Target, a sulfotransferase family protein: MLVFYKERLAFLAVPKTGSTAYHTALSARADFVVTGPPELKHAPVRRYDRFFQNIFRKMYDTEMEIMAVVREPIDWLGSWYKYRSRDDRIGHPHSTRDLSFDDFVQGYMQNPRPEFADVGSQSQFFRTRNNGFGATHVFKYENQDKILRFIQDRLNMEVTLQRENVSPKRDLFLSPETEKKFRNHHAEEFSCHDAAR

Starting design, a 90-residue minibinder: MEKRIYYVRIDIVNEDGELIARVPGETTDPDKFPEVEEHLLELADIVFAGYPEDKRRQIREFVKASVRAYGALVRQGLAEDEFGVTLRLN

A model of the two together, with the target as the first chain:
Amino acid sequence: MLVFYKERLAFLAVPKTGSTAYHTALSARADFVVTGPPELKHAPVRRYDRFFQNIFRKMYDTEMEIMAVVREPIDWLGSWYKYRSRDDRIGHPHSTRDLSFDDFVQGYMQNPRPEFADVGSQSQFFRTRNNGFGATHVFKYENQDKILRFIQDRLNMEVTLQRENVSPKRDLFLSPETEKKFRNHHAEEFSCHDAAR
Amino acid sequence: MEKRIYYVRIDIVNEDGELIARVPGETTDPDKFPEVEEHLLELADIVFAGYPEDKRRQIREFVKASVRAYGALVRQGLAEDEFGVTLRLN
């Protein structure tokens, strides 16, 4: 989590949306920085508002605008699947090593979710206490140039990200049948990404 | 005429010098440093709620001492506009 309090901007970190590159580039300029625990580093809008926005409201008689990045929902699940398939996850109940990506997405659609697919939700990250949408500036992960332009303009600085650490792309097969079910069952995830800039 | 802004920044780092958290506060009024102290303590209490009691006490005492030291310098007219300090947790 990064807060640029003079610029009235909070940059909340949705997991698996490339926040590490921005954190590395921007933390020296941020006024409030939280690198852990994960519940605060990746605090969703409700937790941010409950714990931190009230303090800033008292101190400055204003609220921080909230920015975040969202990723295409299938690609986002793909990132979680690859992350949980790593060698240091062997034997862990969250491991996806013995599962296809299709199996993972089917698990994600279950209620309750199995442990290996219990990875949260990008659309739920933005829910307020009144079940509204609580972010001001939401960007598509796929539009990095727009993210960079916004940050550079808002902070009045040049931003250089580290050279992309390209993880080897793993071809992920998702059957047309599973994809269609996922798009219907979790339409809110797709609507959230479609509404982002 | 722009008012002078007094800015406090407290960095808490781990044994390797890596930043765990930074907590900020500011005021244009030298008499409001007690409120700045309260807000920095609130931020730190939330961020470090899961830490052992001895570490939480260490952090709270460092925040109190730092804000009070800067506030005293400001009241004496000896302070810079920014006050940055770092606590290293063993």

The site spans a target strand, Asp31 to Val34, and a neighboring helical surface. The binder's second strand pairs with the target backbone at Val33 and Thr35, while its first helix covers the target's Phe32, Val34, Phe51, Phe52, Ile55 and Phe56. All structures and changes in binding described here are computed, not measured. Each round edits the baseline, meaning the best design so far.

## Round 1: E26K

Relative to the baseline, E26K is predicted to make a poorer binder. Glu26, on the binder's second strand, rests against the target's Tyr5 and Tyr60, whereas lysine keeps only Tyr60. Elsewhere, binder Tyr7, Glu42 and Val47 lose their links to target Asp31, Lys58 and Phe52, respectively, suggesting that the charge reversal unsettles the wider interface. Glu26 stays.

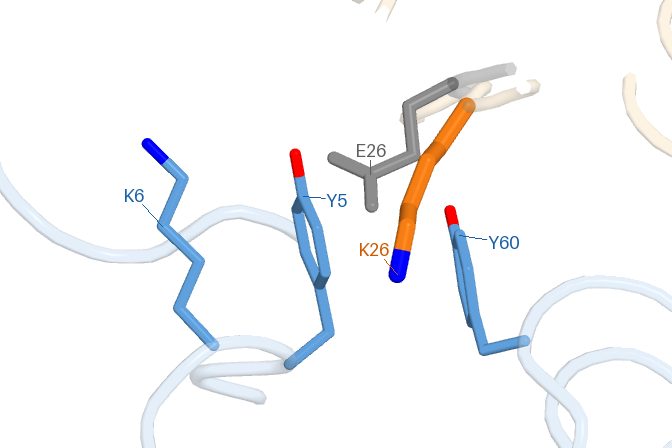
E26K near target Tyr5, Lys6 and Tyr60, with the old side chain in gray, the new one in orange and target residues in blue. Here and below, any dashes link polar atoms that lie close in one sampled model; the discussion ignores those that don't recur across predictions.

## Round 2: L43I

Were the binder to take on L43I, the expected result would be a large loss of binding. Leu43, on the first helix, nestles among the target's Phe32, Ile55 and Phe56, and the variant has no reliable bound pose. Isoleucine is also hydrophobic but branches closer to the backbone, which may suit both this patch and the helix less well. Leu43 stays.

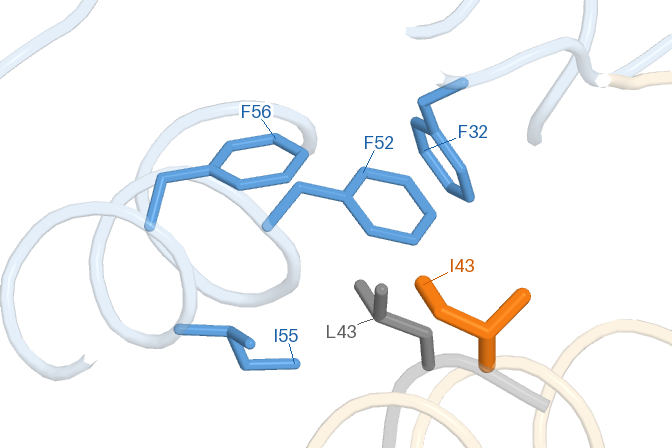
L43I laid onto the baseline pose, with target Phe32, Phe52, Ile55 and Phe56.

## Round 3: I20L+G84R

For I20L+G84R, the computed binding verdict is strongly favorable. On the second strand, Leu20 makes the same backbone hydrogen bonds to target Thr35 as Ile20. Position 84, on the third strand, has no lasting target contact before or after. Elsewhere, binder Tyr7 now leans on target Asp31, and binder His39 gains a hydrogen bond to target Tyr5.

Leucine may seat the pairing strand better, but neither edit is tested alone, so neither can take the credit. Both enter the baseline.

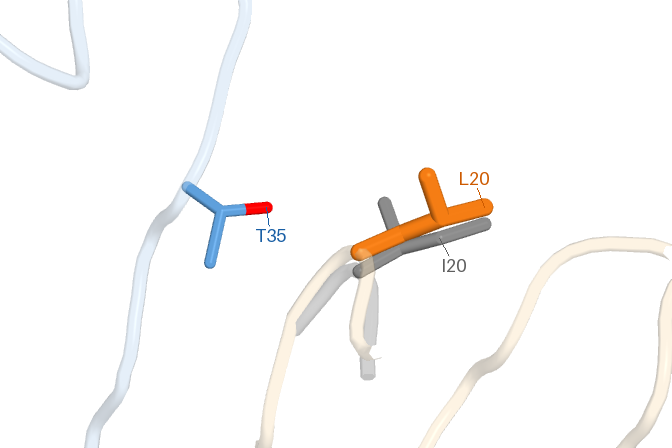
I20L beside target Thr35.

## Round 4: F83R

The binder bearing F83R is predicted to stick to the target better than the baseline. Neither residue at this third-strand position holds a contact with the target. Binder His39 shifts against target Lys58, giving up its hydrogen bond to Tyr5 and its contact with Phe56. These changes do not clearly explain the gain, which may be indirect. Arg83 is carried forward.

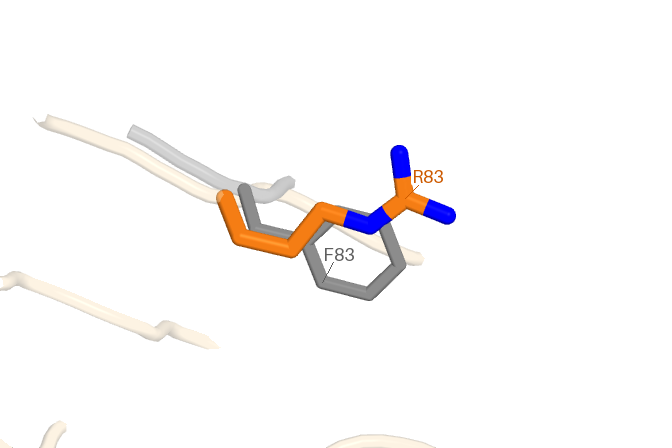
F83R, with no target residue close enough to be drawn.

## Round 5: P24A

When introduced into this binder, P24A improves modelled binding. Pro24, on the second strand, lies against the target's Asp31 and Phe32. Alanine keeps the Asp31 contact, lets go of Phe32 and adds a backbone hydrogen bond to target Tyr5. Hydrogen bonds also appear from binder Arg9 to the backbone of target Ala28, and from binder Glu26 to target Tyr60.

Proline lacks an amide hydrogen and restricts backbone geometry, so replacing it plausibly lets the strand settle against the target. Ala24 joins the baseline.

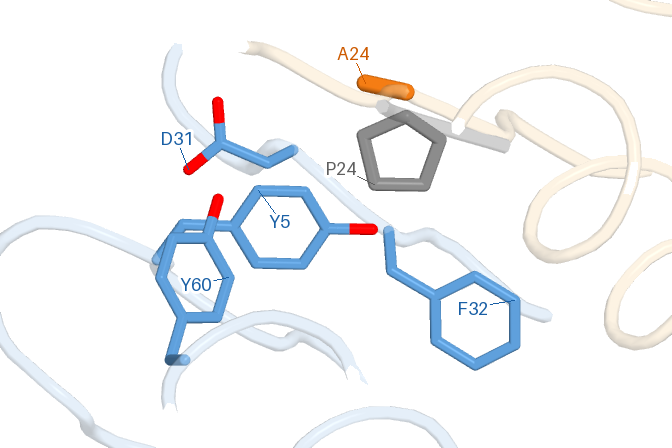
P24A with target Tyr5, Asp31, Phe32 and Tyr60.

## Round 6: R9L

Compared with the baseline, R9L is predicted to make an equivalent binder. Arg9, on the first strand, hydrogen-bonds to the backbone of target Ala28, which a leucine side chain cannot do. Leu9 makes no persistent target contact, but binder Arg22 picks up a bond to the Ala28 backbone, perhaps compensating. The baseline keeps Arg9.

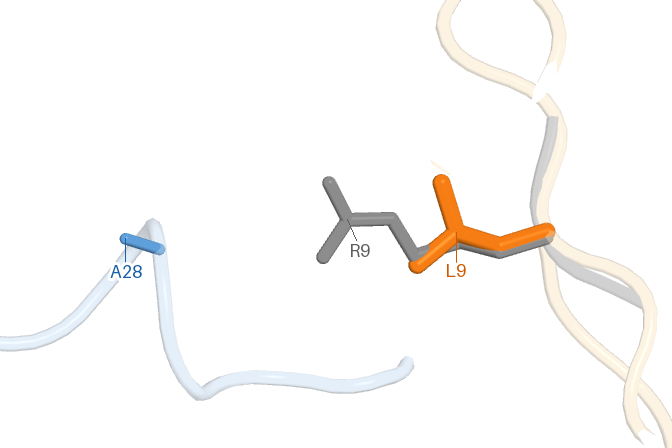
R9L beside target Ala28.

## Round 7: E80P

Were the binder to take on E80P, no real change in binding would be expected. Position 80 sits in a binder loop and engages the target with neither side chain. Loops can often accommodate proline's rigidity, which may explain the tolerance. The edit is not kept.

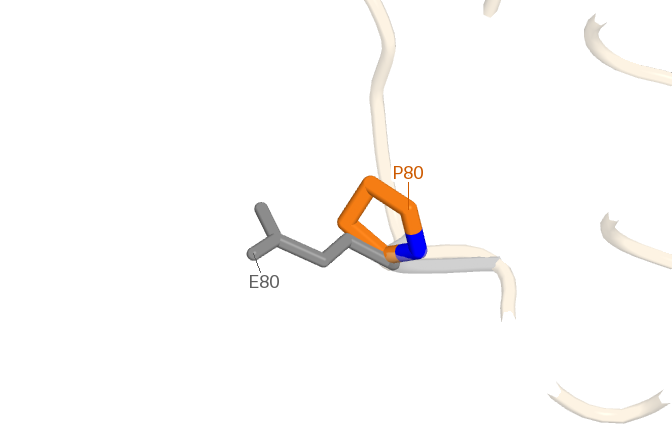
E80P, with no target residue near enough to show.

## Round 8: L20E

For L20E, the predicted verdict is strongly unfavorable. Leu20 ties the second strand to target Thr35 through backbone hydrogen bonds, and the glutamate variant cannot be placed on the target with confidence. Glutamate could in principle make the same bonds, so the contacts alone do not explain the loss. A hydrophobic side chain may be needed to hold this stretch of backbone in position. Leu20 stays.

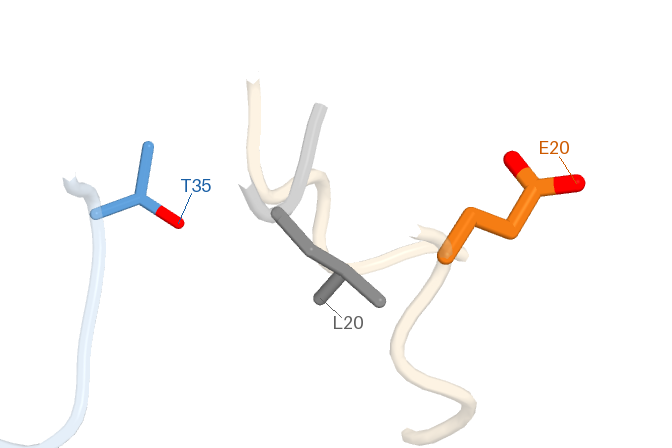
L20E laid onto the baseline pose, beside target Thr35.

## Round 9: R22D

The binder bearing R22D is predicted to stick far worse than the baseline. From the second strand, Arg22 hydrogen-bonds to the backbone of target Ser27 and Ala30, lies along Asp31 and Val33, and pairs its own backbone with Val33. No dependable pose emerges with aspartate. Its short side chain cannot donate those hydrogen bonds, and its charge probably repels target Asp31. Arg22 stays.

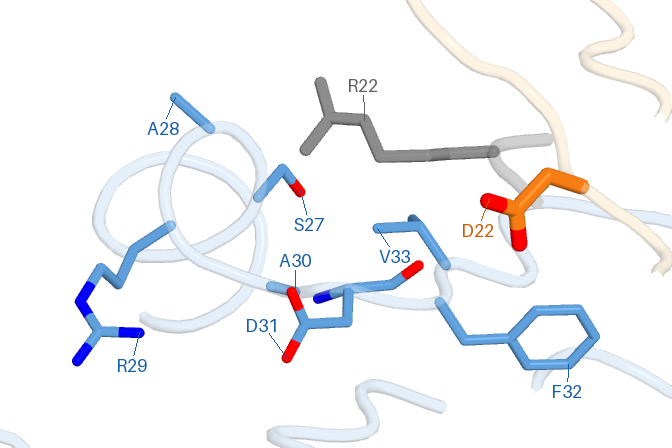
R22D with the target segment from Ser27 to Val33.

## Round 10: L19F+L43K

Introduced together, L19F+L43K severely impair computed binding. In the baseline, the binder's loop residue Leu19 touches target Val33 and makes a backbone hydrogen bond to Thr35, while Leu43 sits in the hydrophobic patch. The variant's position on the target is uncertain. Burying lysine against target Phe32, Ile55 and Phe56 is a likely cost, though the effect of Phe19 cannot be separated from it. Neither edit is kept.

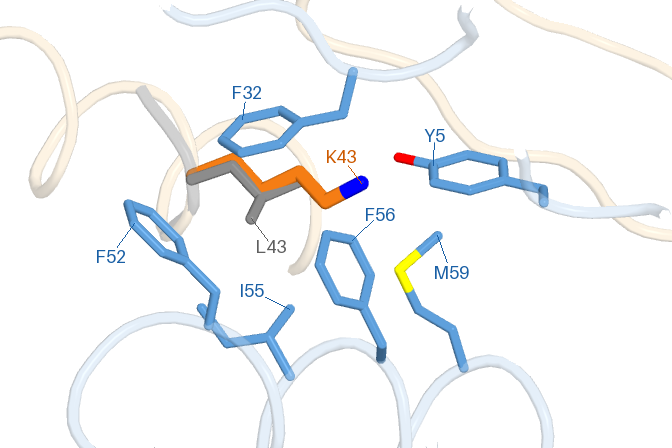
L43K laid onto the baseline pose, among target residues including Phe32, Ile55 and Phe56.

## Round 11: L20A+L43I

Relative to the baseline, L20A+L43I is predicted to make a far poorer binder. The pair shrinks the strand residue facing target Thr35 and reshapes the helix residue over the hydrophobic patch, leaving no convincing bound arrangement. L43I alone gives a large predicted loss in round 2 and could account for this one, so little can be concluded about Ala20. Both leucines stay.

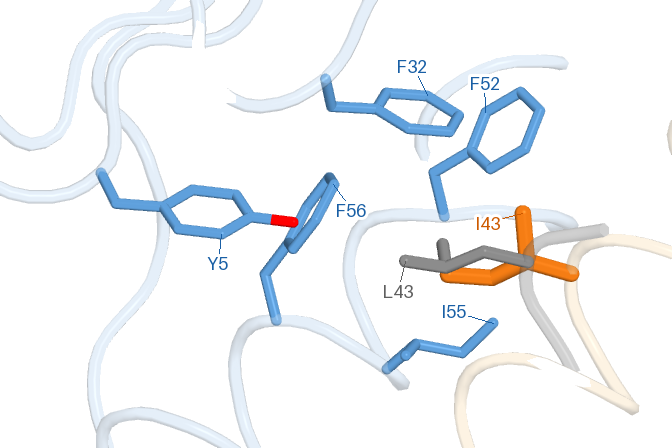
L43I from the paired variant, laid onto the baseline pose with target Tyr5, Phe32, Phe52, Ile55 and Phe56.

## Round 12: Y7P

Were the binder to take on Y7P, predicted binding would stay about the same. Tyr7, on the first strand, touches target Asp31 and hydrogen-bonds to it. Proline gives up that interaction, and the bond from binder Glu26 to target Tyr60 also disappears. These contacts appear dispensable, although proline is usually a risky choice within a strand. The baseline is unchanged.

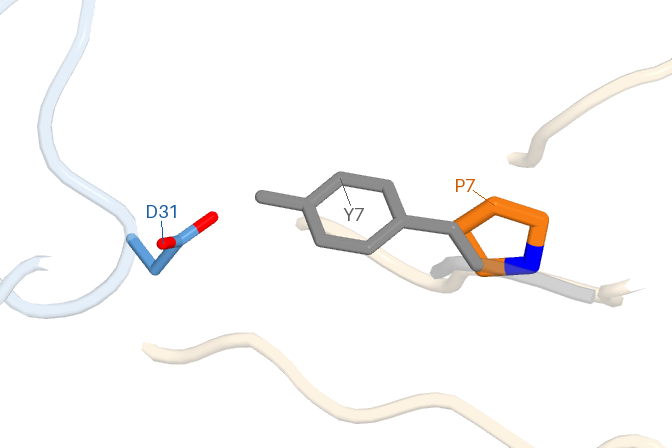
Y7P beside target Asp31.

## Round 13: L20Q

For L20Q, the modelled verdict is strongly unfavorable. Where Leu20 pairs with target Thr35, glutamine leaves the binder without a trustworthy pose. Glutamine is uncharged, so negative charge alone is unlikely to explain the glutamate result in round 8. Loss of hydrophobic support for the strand would fit both. Leu20 stays.

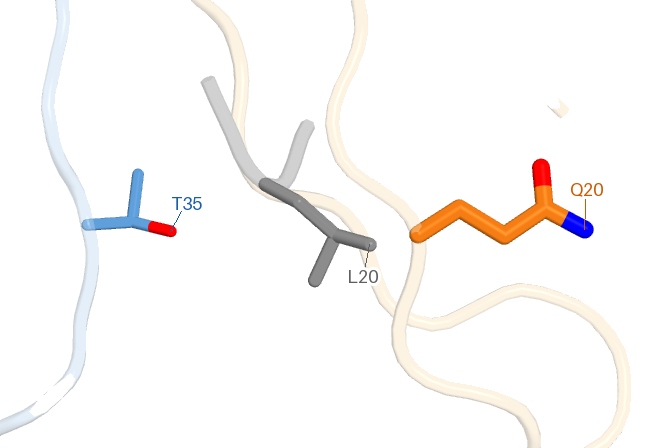
L20Q laid onto the baseline pose, beside target Thr35.

## Round 14: E26W

The binder bearing E26W is expected to stick about as well as the baseline. Glu26 rests against target Tyr60 and hydrogen-bonds to it, and tryptophan preserves the packing while making a backbone hydrogen bond to the same residue. A negative charge therefore seems unnecessary here, and round 1 may reflect a cost specific to lysine, albeit on an earlier baseline. Glu26 is retained.

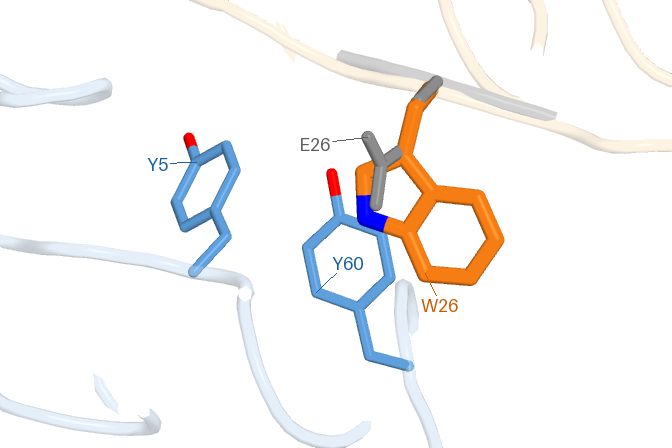
E26W with target Tyr5 and Tyr60.

## Round 15: Y7W

When introduced into this binder, Y7W has no appreciable effect on predicted binding. Tryptophan loses tyrosine's hydrogen bond to target Asp31 but lies against both Asp31 and Tyr5. Binder Arg9 trades its bond to the target's Ala28 backbone for a salt bridge with Asp31. As with proline, the result suggests that position 7 contributes little. Tyr7 stays.

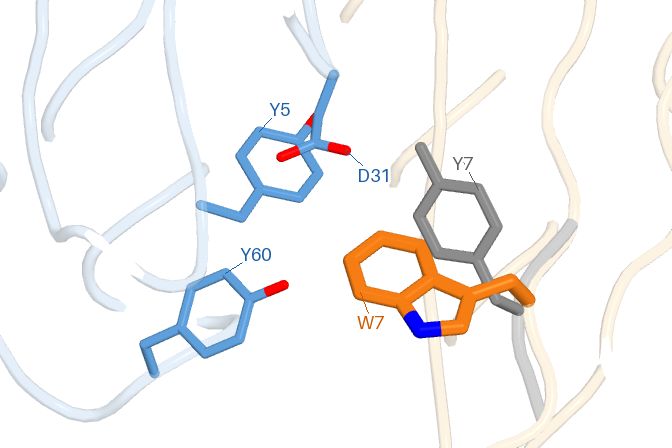
Y7W with target Tyr5, Asp31 and Tyr60.

## The final design

The best design comes from round 5 and carries I20L+P24A+F83R+G84R. It is predicted to bind far better than the start, with a confidently modelled interface.

Final sequence: MEKRIYYVRIDIVNEDGELLARVAGETTDPDKFPEVEEHLLELADIVFAGYPEDKRRQIREFVKASVRAYGALVRQGLAEDERRVTLRLN

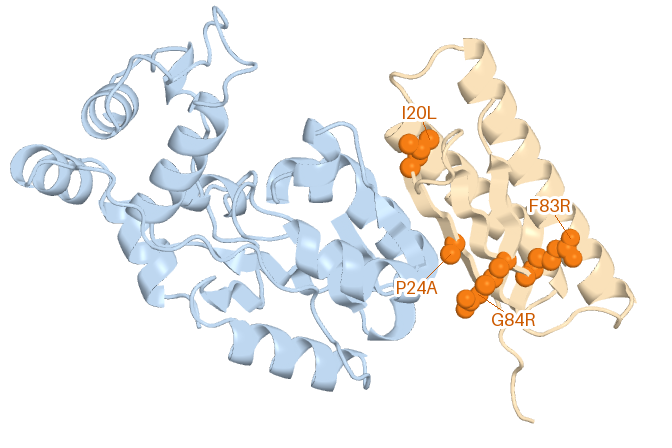
The final complex, with the target in pale blue, the binder in pale orange and side chains that differ from the start as orange spheres.

## What this target wants

The predictions favor a binder that pairs a strand with target Val33 and Thr35 and lays a helix over the adjacent hydrophobic patch. On the binder's strand, they favor hydrophobic leucine at 20, arginine at 22 to reach the target backbone, and alanine over proline at 24. On its helix, they favor leucine at 43, where shape appears to matter as well as hydrophobicity. Binder Ile46 and Val47 extend that packing but are untested.

Away from the interface, Arg83 is favored for unclear reasons, and Arg84 is supported only together with Leu20. Binder positions 7, 9 and 80 tolerate the replacements tried, and 26 accepts tryptophan. The predictions argue against polar or acidic side chains at 20, aspartate at 22, lysine at 26, and isoleucine or, probably, lysine at 43.